# Redesigning an antibody Fv against a phage tail tape measure protein

The target was a phage tail tape measure protein from Ligilactobacillus saerimneri, possibly just one domain of it.

Target sequence: MDTGLRKVINSLVSAVKNIDNKNSVLGKLGIRKNEIVDANGNLKSLTDITGVLNKYTQDMNRAEKNAVLNALDYFCYLFFGKIL

Starting Fv, numbered sequentially along each chain: VH: EVQLQESGPSLVKPSQTLSLTCSVTGDSITSDYWSWIRKFPGNKLEYMGYINFYGNTYYHPSLKSRISITRDTSKNQHYLQLSSVTTEDTATYYCANGDFDYWGEGTLVTVSA VL: DIVLTQSPATLSVTPGDSVSLSCRASQSVLDDLHWYQQKSHESPRLLIKYASQLESGIPSRFSGSGSGTDFTLSINSVETEDFGMYFCQQSFATNPTFGGGTKLEIK

Computed backbone of the complex, before any changes:
Amino acid sequence: MDTGLRKVINSLVSAVKNIDNKNSVLGKLGIRKNEIVDANGNLKSLTDITGVLNKYTQDMNRAEKNAVLNALDYFCYLFFGKIL
Amino acid sequence: EVQLQESGPSLVKPSQTLSLTCSVTGDSITSDYWSWIRKFPGNKLEYMGYINFYGNTYYHPSLKSRISITRDTSKNQHYLQLSSVTTEDTATYYCANGDFDYWGEGTLVTVSA
Amino acid sequence: DIVLTQSPATLSVTPGDSVSLSCRASQSVLDDLHWYQQKSHESPRLLIKYASQLESGIPSRFSGSGSGTDFTLSINSVETEDFGMYFCQQSFATNPTFGGGTKLEIK
């Protein structure tokens, strides 16, 4: 859990740095920056970000959803609740 | 070079559904996400929504009950449907890619009895 | 929605003049502010992305600056092909918005 939480956080920090690249994990989803960062550029809470990711992945087929979760280190799938 | 072209009727009656097609050449529509934007008389631009790499959609909240964006990857086309139109929906409609670096030529749609 | 206010609404100049167009956001958009040119009967054309990054194929007389809420598009030595509408657009928020535009016209 603690190691998995740290991996998710590190992967999210890296993914946010690449959000402006439309071919990145978050870029392909079309997530707007203000859903992930605040007006000062700071990362929002993990709870908020997890809710945003669920909103953008909830209608995906399982293979697509798993690819997104894997790109964010899917050891941390517990934070997407029942990501499955 | 990527090119986008809107097509559809130029005149639609109130209460009908406006249906537009965006045809993409020079790249696959699975390589980007695709937006619809409209320009009202008076040069006001409004972002309408998009369909992402995975086929999932986002819609402007004011249009959410009336808008549908879909795609057909085999035809390399994406589509806009706007139901229950009124004269306030008269605008030039553009399709664009996700970064707005490619735009269609635009098509004027007039809503009139 | 984030309101983008462009000023002036109209700018009348002679070819060869250097000009600056303003875009102000109602709240910070970081550097997620982009500039477009639209000539009569044409589609918008991306000029500057992320406040200051010149798009490929755009003449170097165009430049952008600013961050947060205050942004500027500069045209050094306006050419006759530069006349038309200029729009700013933010991509920071879930609902991207456009400014009302500045018309660059010949004096």

All structures and binding outcomes here were computed, not measured.

## The loops facing target Lys22 and Arg32

Round 1 tried VH Y33D, replacing a CDR-H1 tyrosine that hydrogen-bonded to target Arg32. Versus the starting design, the variant was probably a far weaker binder. No reliable bound structure emerged. Acid might seem suited to nearby arginine and lysines, but this site may have needed a bulkier, uncharged side chain.

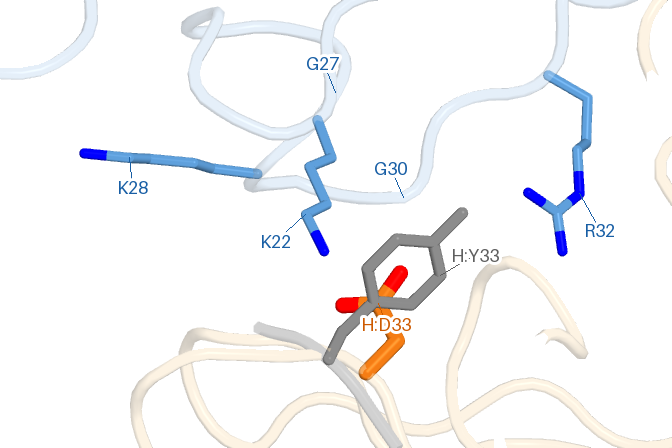
VH Y33D near target Lys22, Lys28 and Arg32, with the old side chain gray, the new one orange and target residues blue. In every panel, a dashed line is a polar contact in that particular model; the text follows the consensus of the predictions, so the two can differ.

Round 2 combined VH N52E with VL Y50Q/F92D. VH Asn52 had hydrogen-bonded to the target's Leu29 backbone, VL Tyr50 lay against target Asp20, and VL Phe92 held target Lys33 and Asn34 through packing and backbone hydrogen bonds. The variant was predicted to bind much more loosely. Its placement was uncertain, and losing either ring or the asparagine's hydrogen-bond donor could have been responsible.

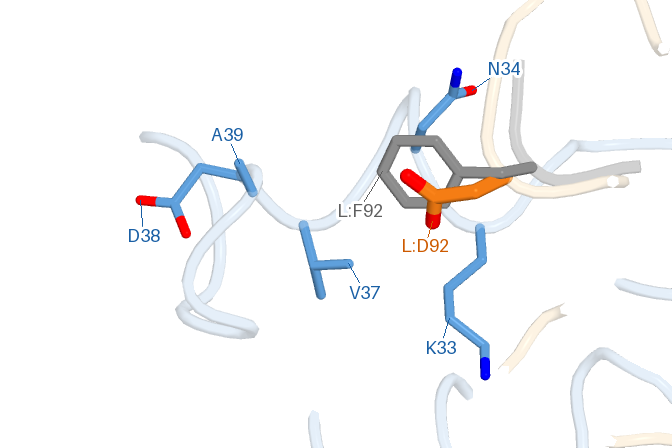
VL F92D beside target Lys33, Asn34 and Val37.

Round 3 paired VH D32K with VL D31E. VH Asp32 had formed a salt bridge with target Lys22, while VL Asp31 sat near the like-charged target Asp20. Predicted affinity fell steeply, with no dependable model of the complex. Pointing lysine at lysine was the likelier problem, though it was not tested alone.

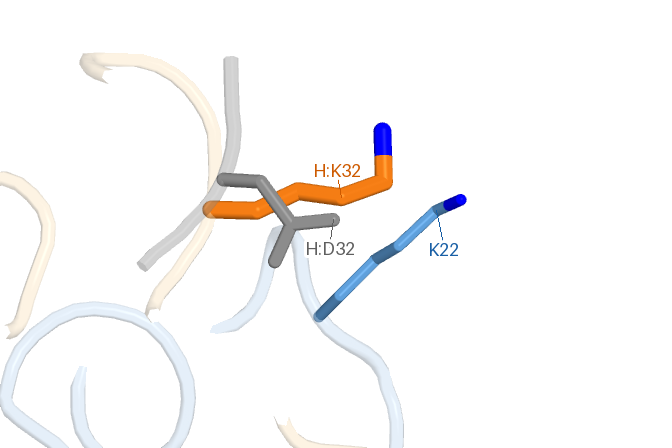
VH D32K beside target Lys22.

Round 4 tried VH Y33L with VL Y50H/T94D. The tyrosines had contacted target Arg32 and Asp20, respectively, and VL Thr94 touched target Arg32, Asn34 and Glu35. The set stabilized the modelled complex and became the current lead. VH Leu33 only grazed the target's Gly27–Gly30 stretch, so the tyrosine's hydrogen bond was apparently dispensable. VL His50 stayed against Asp20, and VL Asp94 kept the threonine's contacts, placing acid near Arg32 but also Glu35. New hydrogen bonds linked VH Phe53 and Asn56 to the target backbone at Lys28 and Tyr56. No single replacement could take the credit.

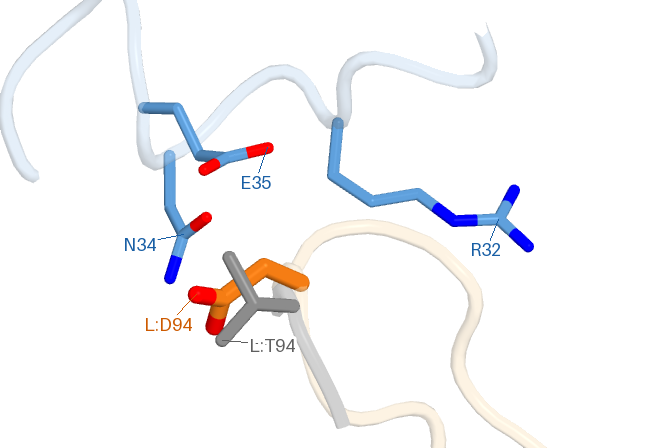
VL T94D with target Arg32, Asn34 and Glu35.

## CDR-H2 and CDR-L3

Round 5 tested VH Y58I, where tyrosine had rested on target Lys55. The replacement was predicted to be roughly neutral for binding and was not kept. Isoleucine touched both Lys55 and target Tyr56, suggesting that an aliphatic side chain could serve as well as a ring.

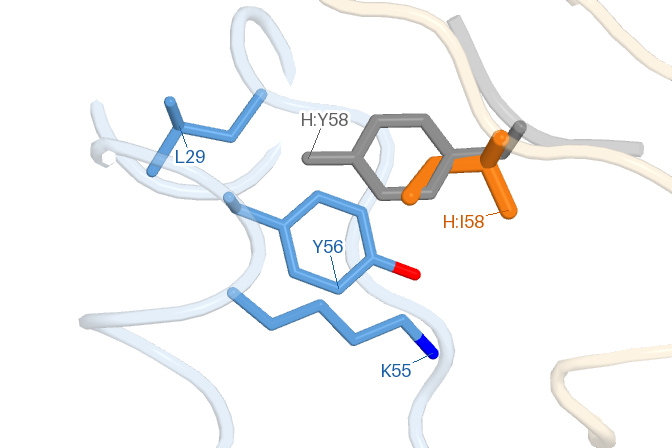
VH Y58I with target Leu29, Lys55 and Tyr56.

Round 6 joined VH Y54S/N56V to VL F92Y. VH Tyr54 had nestled among target Lys28, Leu29, Met60 and Glu64, VH Asn56 bonded to the target's Tyr56 backbone, and VL Phe92 covered Lys33 and Asn34. Against the current lead, this was probably a much weaker binder. No trustworthy pose was found. Serine could hardly cover the tyrosine's patch, although either other replacement may have contributed.

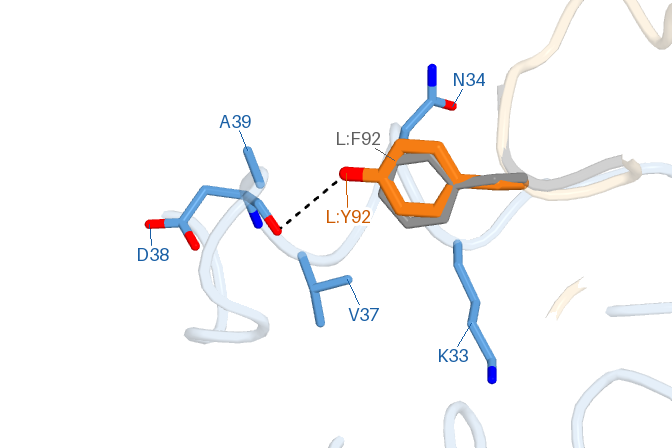
VL F92Y near target Lys33, Asn34 and Ala39.

Round 7 tried VH L33A with VL F92W, changing the leucine that skimmed target Gly27–Gly30 and the ring on target Lys33 and Asn34. The pair was expected to bind far more loosely and gave no convincing complex. Alanine may have left a gap, or tryptophan may have been too large.

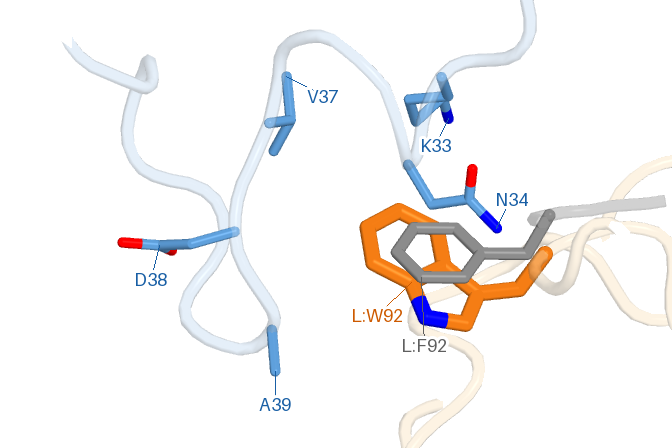
VL F92W near target Lys33, Asn34 and Asp38.

## CDR-H3 and the surrounding loops

Round 8 tested VH D99Q. This aspartate had originally formed a salt bridge with target Lys22, but in the current lead it hardly reached it. Computed affinity moved upward, and the replacement was carried forward. Glutamine hydrogen-bonded to the backbone of target Asp20. Its longer, neutral amide could donate a bond that aspartate could not, while probably easing repulsion near that acidic residue.

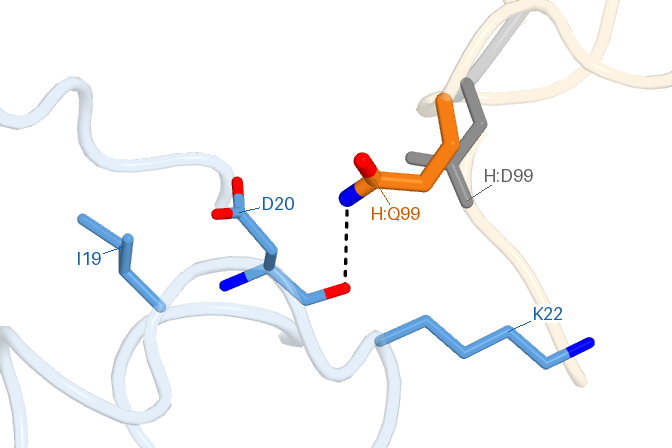
VH D99Q with target Ile19, Asp20 and Lys22.

Round 9 combined VH F53K/Y58E with VL S91G. VH Phe53 had lain against target Lys22 and Lys28, bonding to the latter backbone to backbone. VH Tyr58 touched target Tyr56, and VL Ser91 brushed target Arg32. The set greatly destabilized the predicted complex, leaving its geometry unresolved. Putting lysine between two target lysines was one plausible cause.

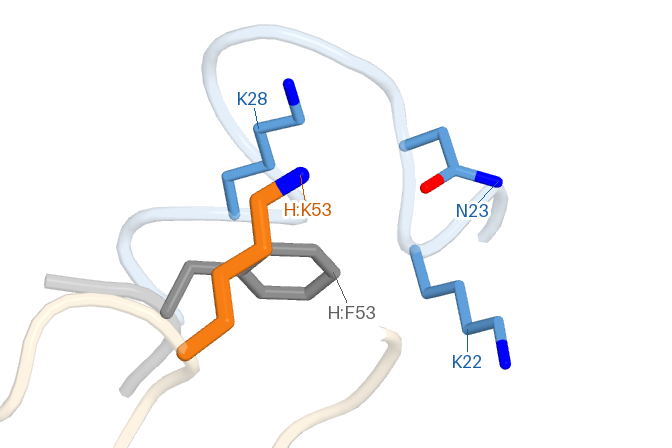
VH F53K laid onto the earlier design's pose, with target Lys22, Asn23 and Lys28.

Round 10 paired VH G98S with VL D32P. The glycine had scarcely touched target Arg32, while the aspartate formed a salt bridge with target Lys33 near Asp20. The pair was predicted to be highly detrimental to binding. Serine only grazed Lys22 and proline only grazed Lys33, while VH Asp32 and Tyr54 lost packing on target Lys22 and Glu64. Both replacements restricted backbone freedom and may have distorted their loops.

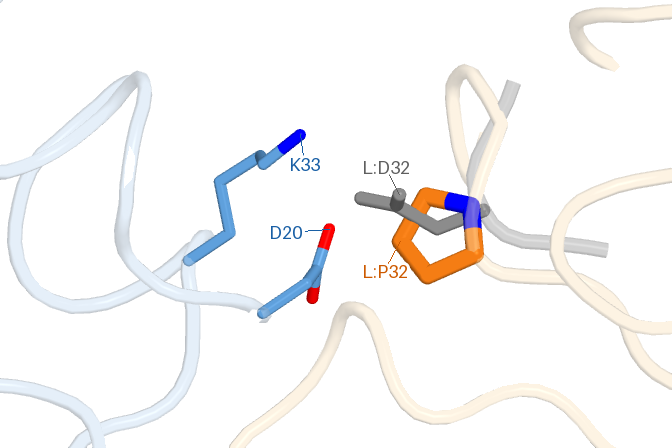
VL D32P with target Asp20 and Lys33.

## The patch around target Asp59

Round 11 tried VH Y50Q/N56K. VH Tyr50 had hydrogen-bonded to the target backbone at Leu29 and Gly30, while VH Asn56 by now lay only loosely against target Tyr56, Asp59 and Met60. The variant was probably the stronger binder and became the current lead. Glutamine kept the Gly30 bond and added one to target Arg32, and lysine formed a salt bridge with Asp59. Both gave plausible reasons for the gain.

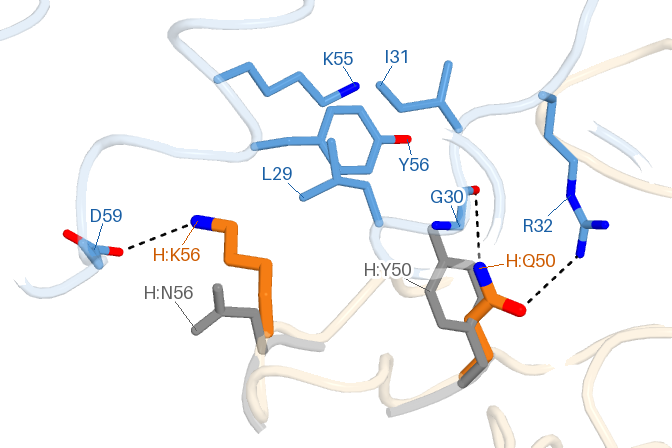
VH Y50Q/N56K with target Gly30, Arg32, Tyr56 and Asp59.

Round 12 combined VH K56R/F100M with VL N95P. The lysine had paired with target Asp59, VH Phe100 brushed target Arg32, and VL Asn95 had no stable target contact. The variant was predicted to bind more tightly, and all three replacements were kept. Arginine retained the salt bridge, lay along target Lys55 and Tyr56, and hydrogen-bonded to the Lys55 backbone, as suits its broad guanidinium group. Methionine and proline made no lasting contacts but may have reshaped their loops.

Elsewhere, VH Leu33 settled on target Lys28, VH Tyr47 bonded to Arg32, and VL Asp31 paired with target Lys33. VH Gln50 lost its bonds and VL Asp94 its bond to Asn34, so the gain could not be assigned to arginine alone.

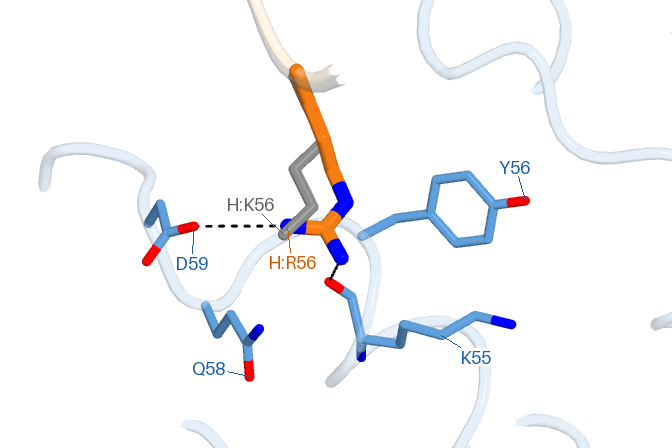
VH K56R with target Lys55, Tyr56 and Asp59.

## The contacts around target Lys33 and Asn34

Round 13 tried VH S31Q/F53E with VL F92K. VH Ser31 had made a backbone hydrogen bond with target Lys22, VH Phe53 lay on Lys22 and Lys28, and VL Phe92 on Lys33 and Asn34. Modelled affinity dropped sharply. Glutamine and glutamate made only glancing contacts, and the new lysine bonded to the target's Ala39 backbone instead. Even an acid facing lysines apparently could not make up for the lost aromatic packing in this combination.

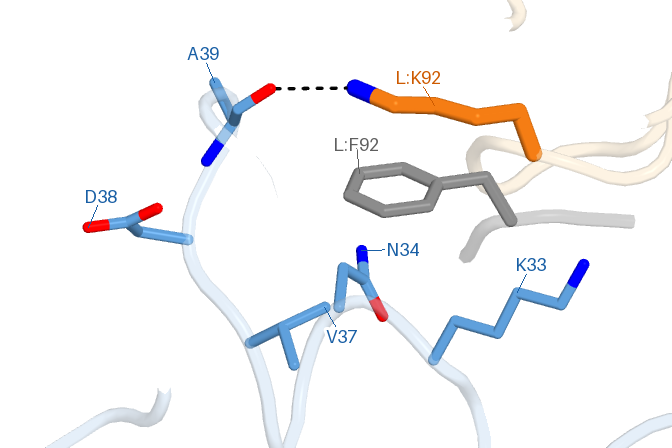
VL F92K with target Lys33, Asn34 and Ala39.

Round 14 joined VH Q99K to VL D32Q/P96Y. The original residues had bonded to the target's Asp20 backbone, paired with target Lys33 and rested on target Arg32, respectively. Predicted stability was essentially unchanged, so the current lead stayed. VH Lys99 hardly reached Asp20, and VL Gln32 touched Lys33 without a salt bridge. VL Tyr96 and VH Gln50 gained hydrogen bonds to Arg32 as VH Tyr47 lost its own. Gains and losses may have cancelled.

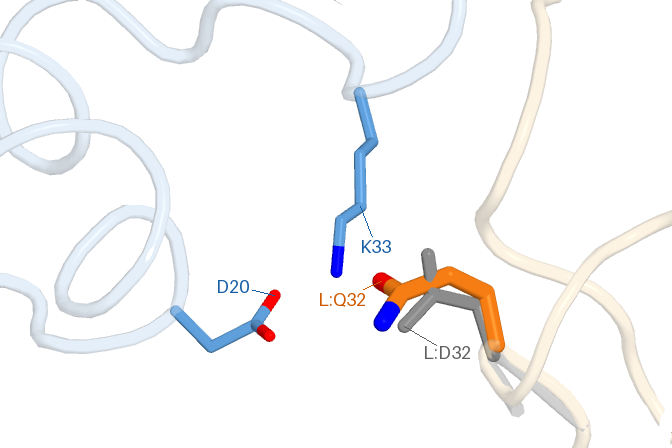
VL D32Q with target Asp20 and Lys33.

Round 15 tested VL A93P, where alanine had sat against target Asn34. It was predicted to be detrimental to binding and was dropped. Proline kept that contact, but VH Leu33, Tyr47 and Tyr54 lost interactions with target Lys28, Arg32 and Glu64, while others formed elsewhere. A stiffer CDR-L3 may have shifted the whole Fv, since the local contact did not explain the loss.

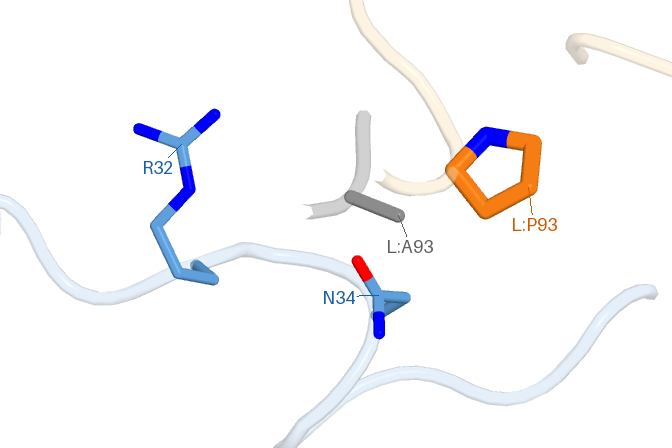
VL A93P with target Arg32 and Asn34.

Round 16 combined VH S31D/Y54M with VL L30Y. The serine had bonded to target Lys22, the tyrosine spanned target Lys28, Leu29, Met60 and Glu64, and the leucine touched target Asn40. Versus the current lead, the variant was probably a far weaker binder. VL Tyr30 hydrogen-bonded to the target's Ala39–Gly41 backbone, but VH Asp31 only brushed Lys28 and VH Met54 held just Met60 and Glu64. VH Phe53 also lost its backbone bond to Lys28. The weakened VH contacts likely outweighed the new VL bonds.

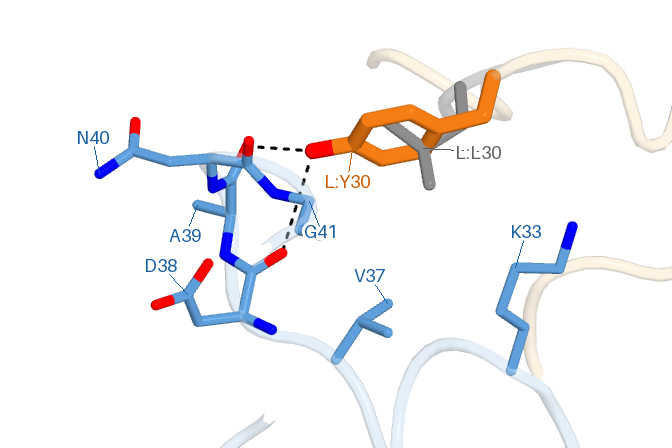
VL L30Y with target Ala39, Asn40 and Gly41.

## What this target wants from a binder

The best design came from round 12, carrying VH Y33L/Y50Q/N56R/D99Q/F100M and VL Y50H/T94D/N95P. It was predicted to bind far better than the starting Fv, with a confidently modelled interface.

Final sequence: VH: EVQLQESGPSLVKPSQTLSLTCSVTGDSITSDLWSWIRKFPGNKLEYMGQINFYGRTYYHPSLKSRISITRDTSKNQHYLQLSSVTTEDTATYYCANGQMDYWGEGTLVTVSA VL: DIVLTQSPATLSVTPGDSVSLSCRASQSVLDDLHWYQQKSHESPRLLIKHASQLESGIPSRFSGSGSGTDFTLSINSVETEDFGMYFCQQSFADPPTFGGGTKLEIK

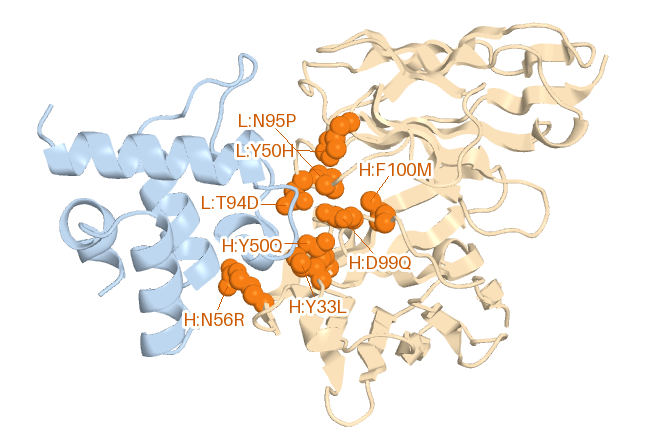
The whole final complex, with the target pale blue, the binder pale orange and side chains that differ from the start as orange spheres.

The predictions favored aromatic packing at three positions: VH Phe53 on target Lys22 and Lys28, VH Tyr54 across Lys28, Leu29, Met60 and Glu64, and VL Phe92 on Lys33 and Asn34. Every variant altering one of them fared much worse, although each carried other replacements too.

Around those rings, the models favored matched charges: VH Asp32 facing target Lys22, VH Arg56 facing Asp59, VL Asp31 and Asp32 facing Lys33, and VL Asp94 facing Arg32. Near target Asp20 they favored neutral hydrogen-bond donors, with VH Gln99 the only gain traced to a single replacement. VH position 33 suited a bulky, uncharged residue, and VH position 58 accepted tyrosine or isoleucine.

The predictions argued against aspartate at VH 33 and proline at VL 93. Less directly, they argued against lysine at VH 32, proline at VL 32, and trading the central rings for charged side chains or for extra hydrogen bonds at the rim.